The target is a bacterial N-acetylmuramoyl-L-alanine amidase.

Target sequence: MIPKRETTERVVVHFTGNGEEDMDSIRAEHEARGLPEVGFHFFIDAEGKLFMGRHQSRVGAHHPEFDAISIGVCVIGDRFFLNEEQELAMILLMDKLRADYPQAEKVNYVYRQPTG

Starting minibinder sequence: SKMSDIEVLQEAAKIIREIFRAIEARGKKIDPEAKRLLRKKLVEIVRLFREDGPSEAKVKVRSDVAAILQTDDEELIDLIVDIVMRRLGKQ

This is the structural model for those sequences.
């Protein structure tokens, strides 16, 4: 059983950039690494659809430094070229997370590394 | 079973987009704070509609939209309420 986080101090938003990754390839990569389930808690796909990954209460597998204290969001796209659907999805998801975790005031925006 | 939080957000996103397009089509601009309040309210309305049903949600929708927009454009308010009820009533 994947452990629950004891605290949630930040949200880490990972962008795939201009690569050809999608949710399926990322899930397959995580499965190939032996993860019991995908390491991100949420996805925003290229069309702006929202998906759950790992349950939001559990320790993630998306950032070596912050896994135990953060929510991990994976956005299929580039940080500076999101479409209107993705921008709205981000706003709504971040509002939900702010309500769920008022202590998570810090947000990191990073580009996804292939291992995690 | 109950609608997940993500399914609520996805449904709300479709409704929010349609509403803001309708407001823009009438040549109106909404300040950023009013947009933020309306967005949050619409997510709440979607959640309540799925939990409690449409009749009580309709009354709350109209009063909440009117209070946020601070407008006497009754046709715009009616249009927004109609969009919400149509989208939610088809689910």
């Amino acid at each position: 059983m994947i452990p629950k986080r004891e605290t949630t101090e930040r949200v880490v938003v990972h962008f795939t950039g201009n690569g050809e990754e999608d949710m399926d390839s990322i899930r397959a990569e995580h499965e190939a690494r032996g993860l019991p389930e995908v390491g991100f808690h949420f996805f925003i796909d290229a069309e702006g659809k929202l998906f759950m990954g790992r349950h939001q209460s559990r320790v993630g597998a998306h950032h070596p430094e912050f896994d135990a204290i953060s929510i991990g969001v994976c956005v299929i796209g580039d940080r500076f070229f999101l479409n209107e659907e993705q921008e709205l999805a981000m706003i709504l998801l971040m509002d939900k997370l702010r309500a769920d975790y008022p202590q998570a005031e810090k947000v990191n925006y990073v580009y996804r590394q292939p291992t995690g | 079973s109950k609608m997940s939080d993500i399914e609520v957000l996805q449904e709300a996103a479709k409704i929010i987009r349609e509403i803001f397009r309708a407001i823009e089509a009438r040549g109106k601009k909404i300040d950023p704070e009013a947009k933020r309040l309306l967005r949050k309210k619409l997510v709440e309305i979607v959640r309540l509609f799925r939990e409690d049903g449409p009749s009580e949600a309709k009354v709350k929708v109209r009063s909440d939209v009117a209070a946020i927009l601070q407008t006497d454009d009754e046709e715009l308010i009616d249009l927004i309420v109609d969009i919400v009820m149509r989208r939610l009533g088809k689910q």

None of these binders has been made or tested, so every structure and binding effect here is a prediction.

## Leucine at 17

Q: What happens when the binder's first helix takes the replacement arginine 17 to leucine?

A: Predicted binding is stronger. Arg17 rests against the target's Glu85, while Leu17 keeps that contact and also reaches Leu88, a helical residue of the target. Covering this nonpolar side chain with another probably accounts for the gain. The candidate becomes the reference, and Leu17 is carried forward.

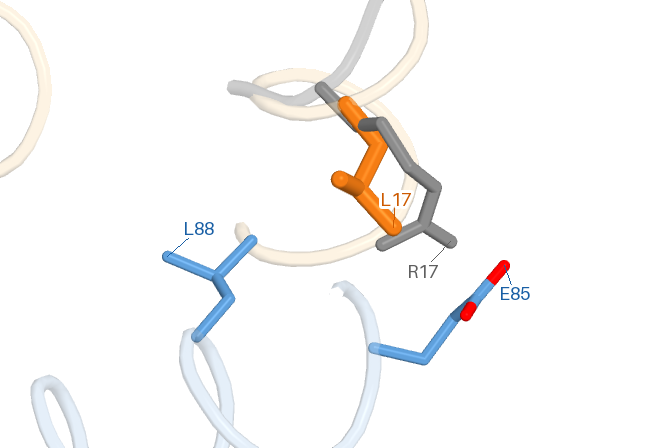
Arginine 17 to leucine beside the target's Glu85 and Leu88, with the old side chain gray, the new one orange and target residues blue. In every panel, a dashed line is a polar contact in that particular model; only those that persist from model to model count as bonds in the text.

## Methionine at 16

Q: How does isoleucine 16 to methionine, one position earlier in the same helix, fare?

A: The modelled interface deteriorates sharply. Ile16 fits against the target's Leu88 and Leu92, but Met16 only grazes Leu88 and loses Leu92. Both side chains are hydrophobic, so shape is the likely issue: branched isoleucine seems to fill a space that flexible methionine leaves open. Ile16 stays.

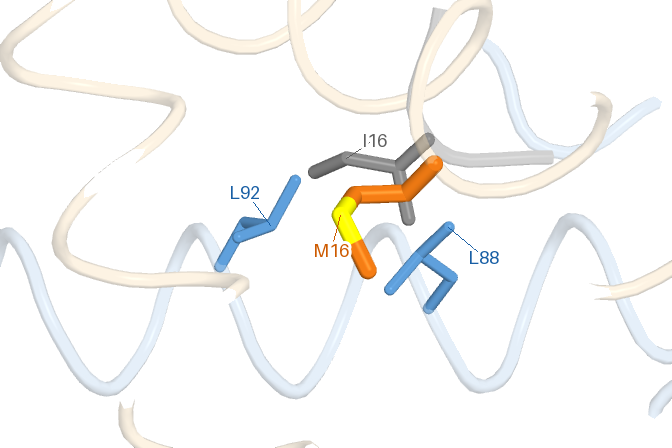
Isoleucine 16 to methionine, with the target's Leu88 and Leu92.

## Glutamate at 10

Q: What does glutamine 10 to glutamate do in the first helix?

A: The calculation disfavors it. Both residues lie against the target's Lys49 and hydrogen-bond to the backbone of Leu50, on a strand, so the contacts do not explain the loss. One possibility is that a charged group costs more to strip of water than a neutral amide. The reference keeps Gln10.

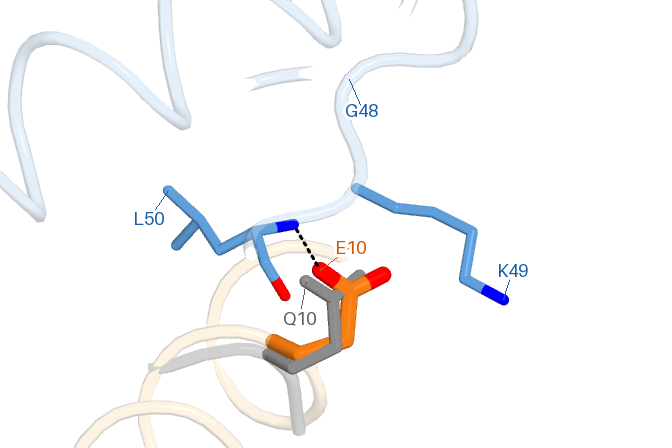
Glutamine 10 to glutamate, with the target's Gly48, Lys49 and Leu50.

## Tryptophan at 6

Q: Near the start of the first helix, what is the effect of isoleucine 6 to tryptophan?

A: Predicted affinity falls steeply. Ile6 nestles against the target's Phe42, Leu50, Met52 and Lys96. Trp6 keeps these partners and adds Leu93, but farther along the binder, Leu17 loses its contact with the target's Leu88. The bulky ring may shift the whole helix out of its fit. Ile6 is retained.

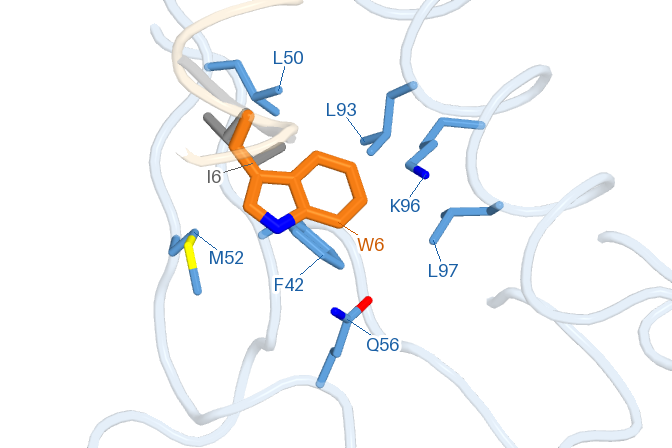
Isoleucine 6 to tryptophan among target residues including Phe42, Leu50, Met52, Leu93 and Lys96.

## Lysine at 17

Q: How does leucine 17 to lysine compare with the reference?

A: Predicted binding is weaker. Lys17 forms a salt bridge with the target's Glu85 but gives up the packing that Leu17 has against Glu85 and Leu88. The binder's Arg21 also loses its salt bridge to the target's Glu84. The new charge pair apparently cannot repay these losses, and Leu17 stays.

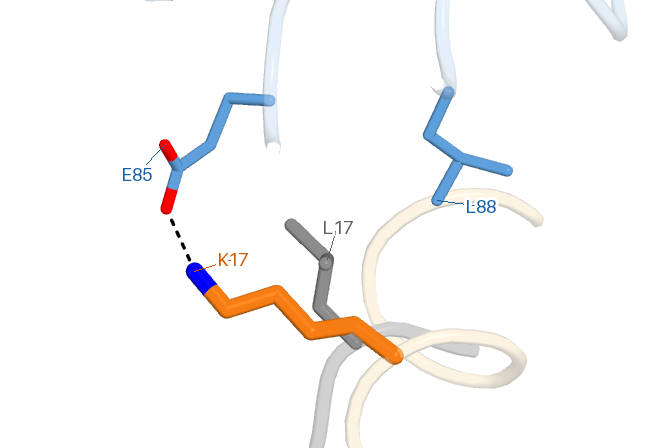
Leucine 17 to lysine, with the target's Glu85 and Leu88.

## Asparagine at 17

Q: What follows from leucine 17 to asparagine?

A: This replacement is predicted to be damaging. Asn17 makes only glancing contact with the target's Glu85 and Leu88, where Leu17 sits snugly. Arginine, lysine and asparagine all rank below leucine here, which suggests that the position rewards nonpolar packing against Leu88. The reference is unchanged.

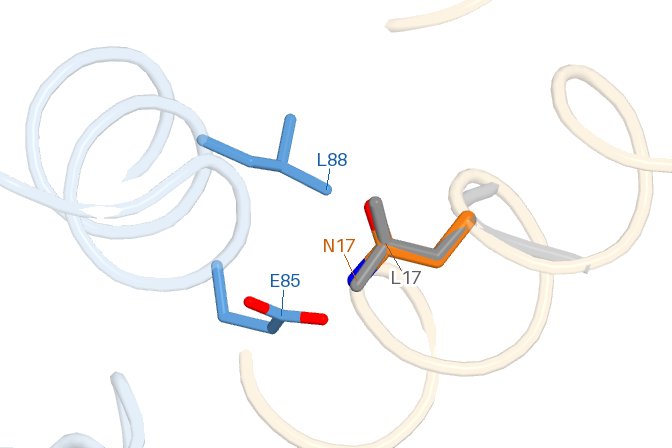
Leucine 17 to asparagine, with the target's Glu85 and Leu88.

## Leucine at 6

Q: What does the calculation make of isoleucine 6 to leucine?

A: The replacement is predicted to be tolerated. Leu6 keeps the target's Phe42, Leu50 and Met52 as partners and trades Lys96 for Phe51. The two isomers match in size and hydrophobicity, and they seem to cover this strand surface equally well. With no clear gain, Ile6 stays.

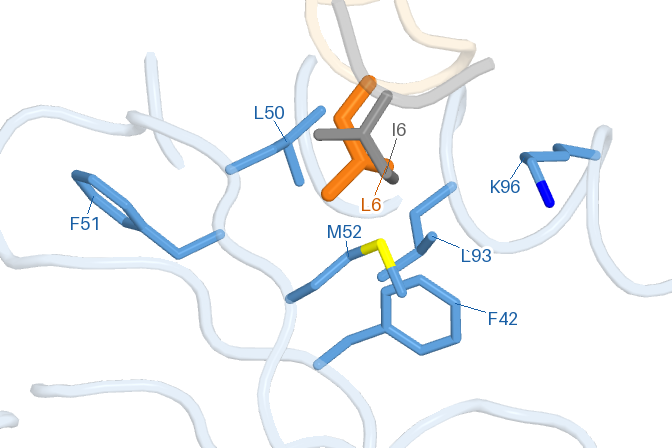
Isoleucine 6 to leucine, with target residues including Phe42, Leu50, Phe51, Met52 and Lys96.

## Glutamate at 5

Q: How does aspartate 5 to glutamate, early in the first helix, affect the design?

A: Predicted affinity is about the same. Asp5 touches the target's Lys96 and forms a salt bridge with it, but also lies near the like-charged Asp100. Glu5 still touches Lys96, with neither the bridge nor the close approach to Asp100. The lost attraction and relieved repulsion may cancel. Asp5 is kept.

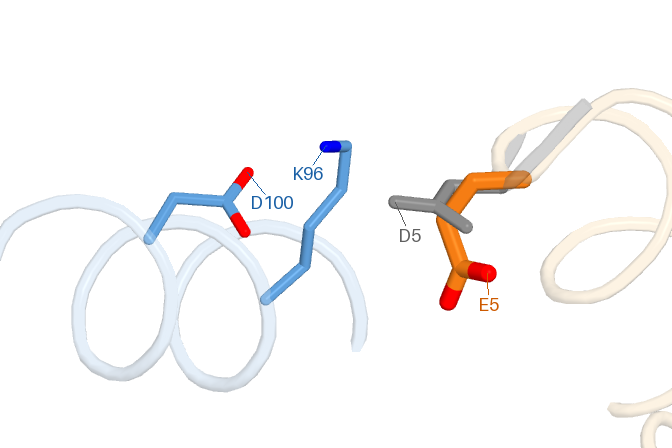
Aspartate 5 to glutamate, with the target's Lys96 and Asp100.

## Alanine at 5

Q: And what about aspartate 5 to alanine?

A: The modelled interface neither improves nor deteriorates appreciably. Ala5 maintains contact with the target's Lys96, while removing the charge ends both the salt bridge and the repulsion from Asp100. Since glutamate and alanine each match aspartate, the bridge probably offers little net benefit. The reference retains Asp5.

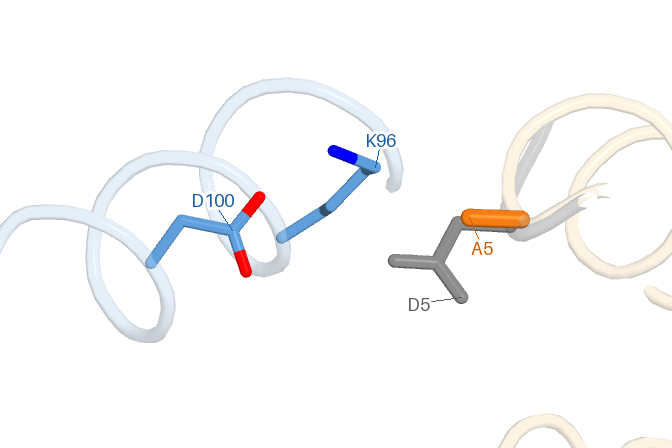
Aspartate 5 to alanine, with the target's Lys96 and Asp100.

## Lysine at 6

Q: What is the result of isoleucine 6 to lysine?

A: The calculation strongly disfavors it. The candidate has no reliably predicted binding arrangement, so its contacts cannot be described. Ile6 lies against the target's Phe42, Leu50, Met52 and Lys96, and a lysine there would presumably bury a positive charge in a mostly oily patch, near another positive charge. Ile6 stays.

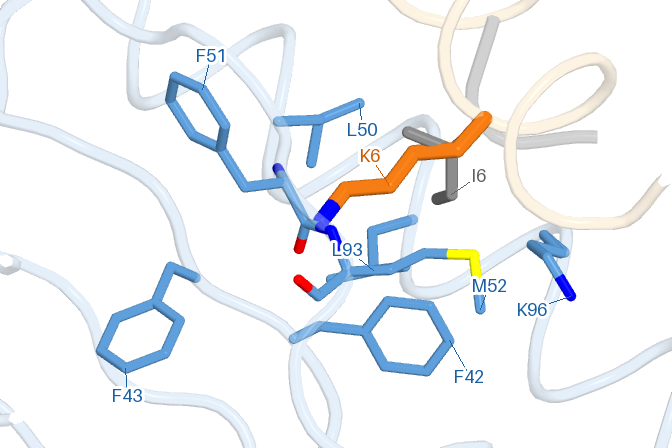
Isoleucine 6 to lysine, laid onto the reference's pose, with target residues including Phe42, Leu50, Met52 and Lys96.

## Asparagine at 10

Q: How does glutamine 10 to asparagine fare?

A: The modelled interface improves. Asn10 preserves the hydrogen bond to the backbone of the target's Leu50, and it rests against Leu50 itself where Gln10 rests against Lys49. The shorter amide may make that bond with a closer fit and less flexibility to give up. This candidate becomes the reference, carrying Asn10 along with Leu17.

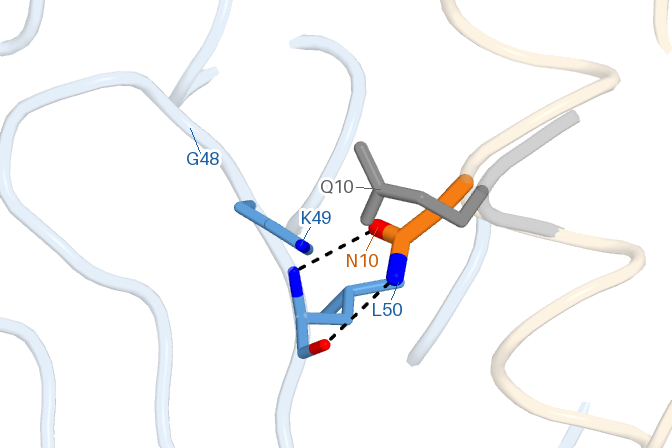
Glutamine 10 to asparagine, with the target's Gly48, Lys49 and Leu50.

## Serine at 12

Q: What does alanine 12 to serine change in the first helix?

A: Predicted binding holds about level. Neither Ala12 nor Ser12 has a consistent contact with the target, which probably explains why the added hydroxyl matters little. In the binder's second helix, Arg39 gains contact with the target's Leu92 and a salt bridge to Asp95, without a clear overall benefit. Ala12 stays.

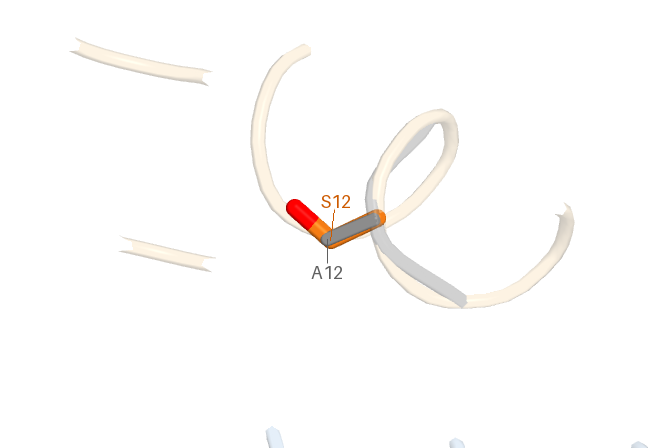
Alanine 12 to serine, with no target residue close enough to be drawn.

## Serine at 40

Q: In the binder's second helix, what comes of lysine 40 to serine?

A: This replacement is predicted to be tolerated. Lys40 only brushes the target's Asp95, and Ser40 makes no lasting contact, so there seems little to lose by removing the charge. The binder's neighboring Arg39 picks up contact with the target's Leu92. The reference keeps Lys40.

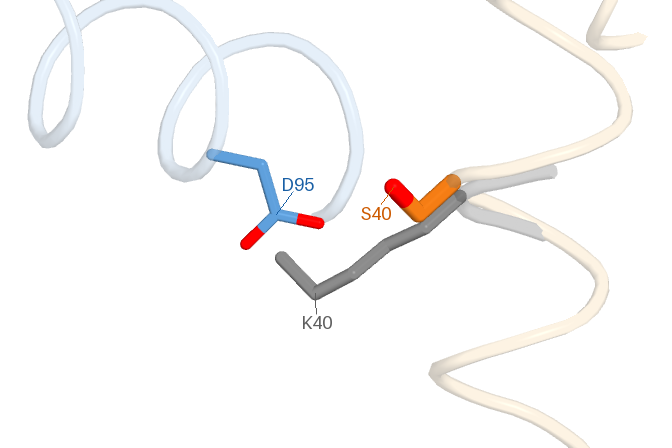
Lysine 40 to serine, with the target's Asp95.

## Tyrosine at 10

Q: How does the design respond to asparagine 10 to tyrosine?

A: Predicted binding is much weaker. Tyr10 lies against the target's Gly48 and Lys49, losing both the packing and the backbone hydrogen bond that Asn10 has with Leu50. The binder's Asp5 also loses its salt bridge to the target's Lys96, though Arg39 gains contact with Leu92. The ring is probably too large to take the amide's place against the strand. Asn10 stays.

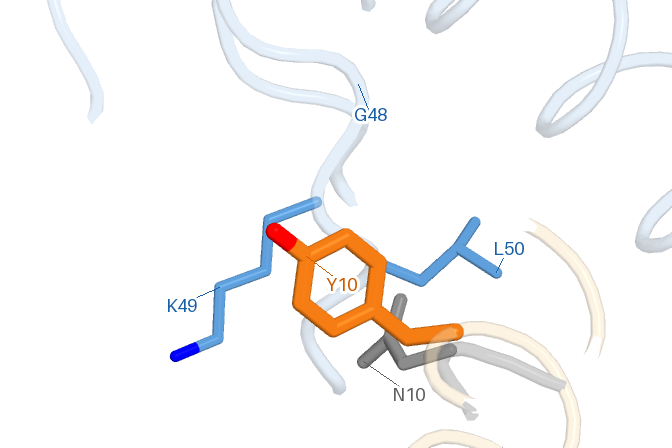
Asparagine 10 to tyrosine, with the target's Gly48, Lys49 and Leu50.

## Valine at 6

Q: What is the effect of isoleucine 6 to valine?

A: Predicted affinity hardly moves. In the present reference, Ile6 touches the target's Phe42, Leu50, Phe51 and Met52, and the smaller Val6 reaches them all. Taken with leucine, tryptophan and lysine, this suggests that the site accepts modest aliphatic side chains without demanding one exact shape. Ile6 is retained.

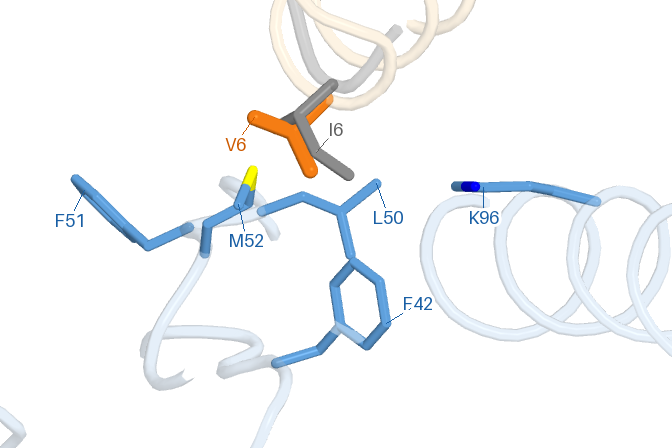
Isoleucine 6 to valine, with the target's Phe42, Leu50, Phe51, Met52 and Lys96.

## Tyrosine at 9

Q: What happens with leucine 9 to tyrosine in the first helix?

A: Predicted affinity falls. Leu9 spans the target's strand residue Leu50 and its helical Leu92 and Lys96, whereas Tyr9 keeps only Lys96. The rigid, polar-tipped ring apparently cannot settle between those leucines. The binder's Arg39 gains contact with the target's Leu92 and a salt bridge to Asp95, but the candidate still trails. Leu9 stays.

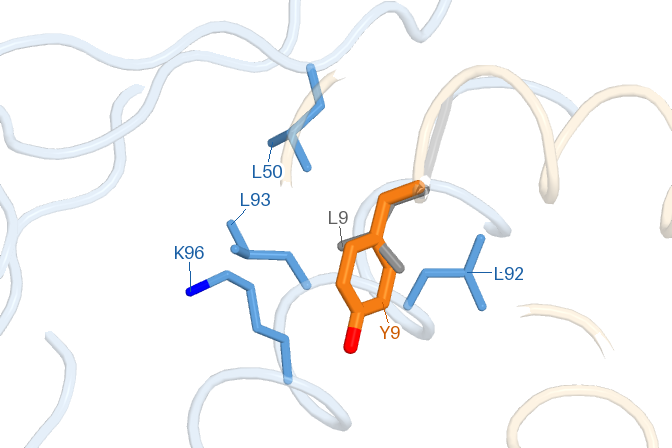
Leucine 9 to tyrosine, with the target's Leu50, Leu92, Leu93 and Lys96.

## Valine at 10

Q: How does asparagine 10 to valine compare?

A: The replacement is predicted to be severely damaging. Val10 still sits against the target's Leu50, but its hydrocarbon side chain cannot hydrogen-bond to the backbone as Asn10 does. Valine and tyrosine both lose this bond and both fare far worse, so it is probably important. The glutamate candidate suggests that the bond alone is not sufficient. Asn10 is kept.

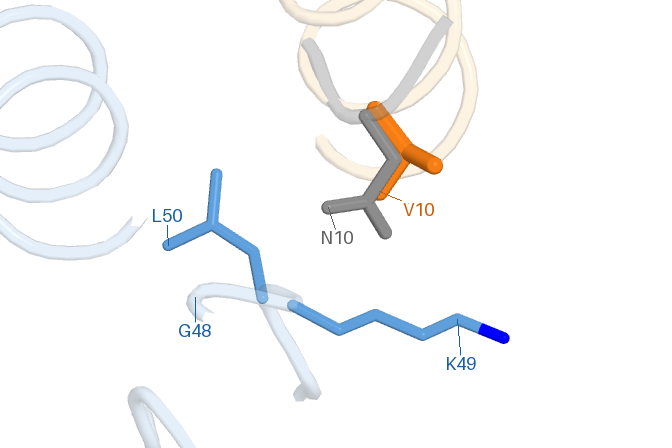
Asparagine 10 to valine, with the target's Gly48, Lys49 and Leu50.

## Aspartate at 13

Q: What does alanine 13 to aspartate do, midway along the first helix?

A: The modelled interface deteriorates badly. Ala13 sets its methyl group against the target's Leu88. Asp13 touches both Leu88 and Leu92, and the binder's Arg39 also gains contact with Leu92. Despite the added contact, pressing a carboxylate against leucines probably costs it water without supplying a polar partner. Ala13 stays.

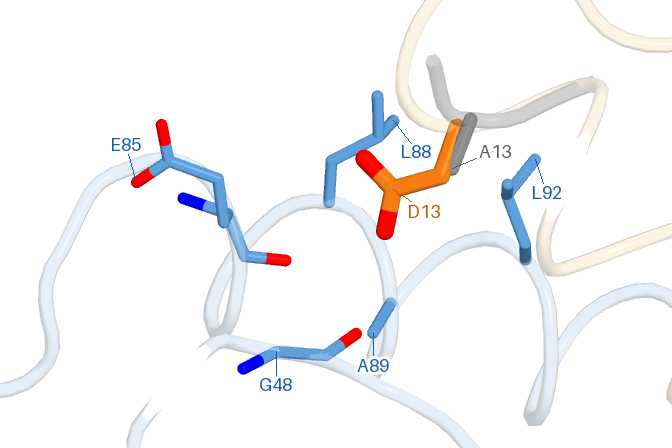
Alanine 13 to aspartate, with target residues including Glu85, Leu88, Ala89 and Leu92.

## Arginine at 40

Q: What is the result of lysine 40 to arginine in the second helix?

A: Predicted binding is essentially unchanged. Arg40 keeps the positive charge but makes no persistent contact, not even the faint one between Lys40 and the target's Asp95. As with serine, the result suggests that this position contributes little to the interface. Lys40 remains.

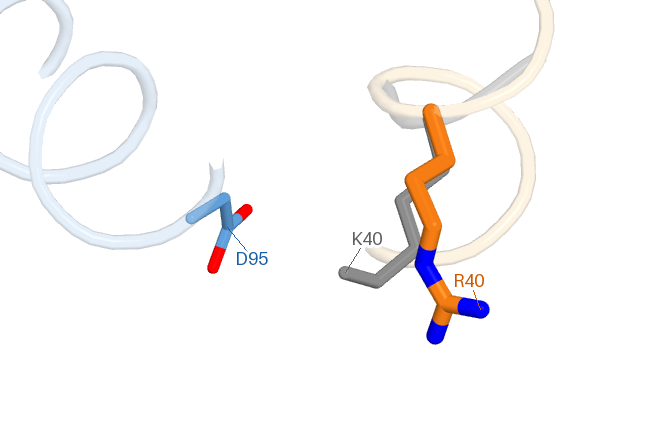
Lysine 40 to arginine, with the target's Asp95.

## The resulting design

The best design combines arginine 17 to leucine with glutamine 10 to asparagine. The calculation favors it over the starting binder by a wide margin and models its interface with confidence.

Final sequence: SKMSDIEVLNEAAKIILEIFRAIEARGKKIDPEAKRLLRKKLVEIVRLFREDGPSEAKVKVRSDVAAILQTDDEELIDLIVDIVMRRLGKQ

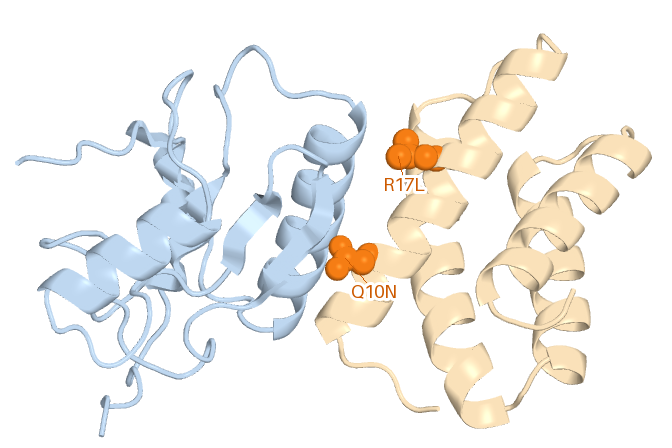
The whole final complex, with the target pale blue, the binder pale orange and the side chains that differ from the start as orange spheres.

## What this target wants

The predictions favor a binder whose first helix lays compact nonpolar side chains across the target's strands and neighboring helical surface. Binder position 6 suits isoleucine, leucine or valine against the target's Phe42, Leu50, Phe51 and Met52. The binder's Leu9 spans Leu50, Leu92 and Lys96, its small Ala13 meets Leu88, and its branched Ile16 covers Leu88 and Leu92. At position 17, leucine is favored, reaching the target's Leu88 as well as Glu84 and Glu85.

At binder position 10, the predictions favor a neutral amide that hydrogen-bonds to the backbone of the target's Leu50, with asparagine ahead of glutamine. Binder positions 5, 12 and 40 tolerate the replacements tried. The binder's Arg21 forms salt bridges with the target's Glu84 and Glu85, and its Arg39 touches Ile91, but neither is replaced, so their worth is unknown.

The calculation advises against large aromatic rings at binder positions 6, 9 and 10, charges at 6, 10, 13 and 17, methionine at 16 and asparagine at 17. It also disfavors giving up the backbone hydrogen bond at 10, or trading a nonpolar fit for a salt bridge at 17.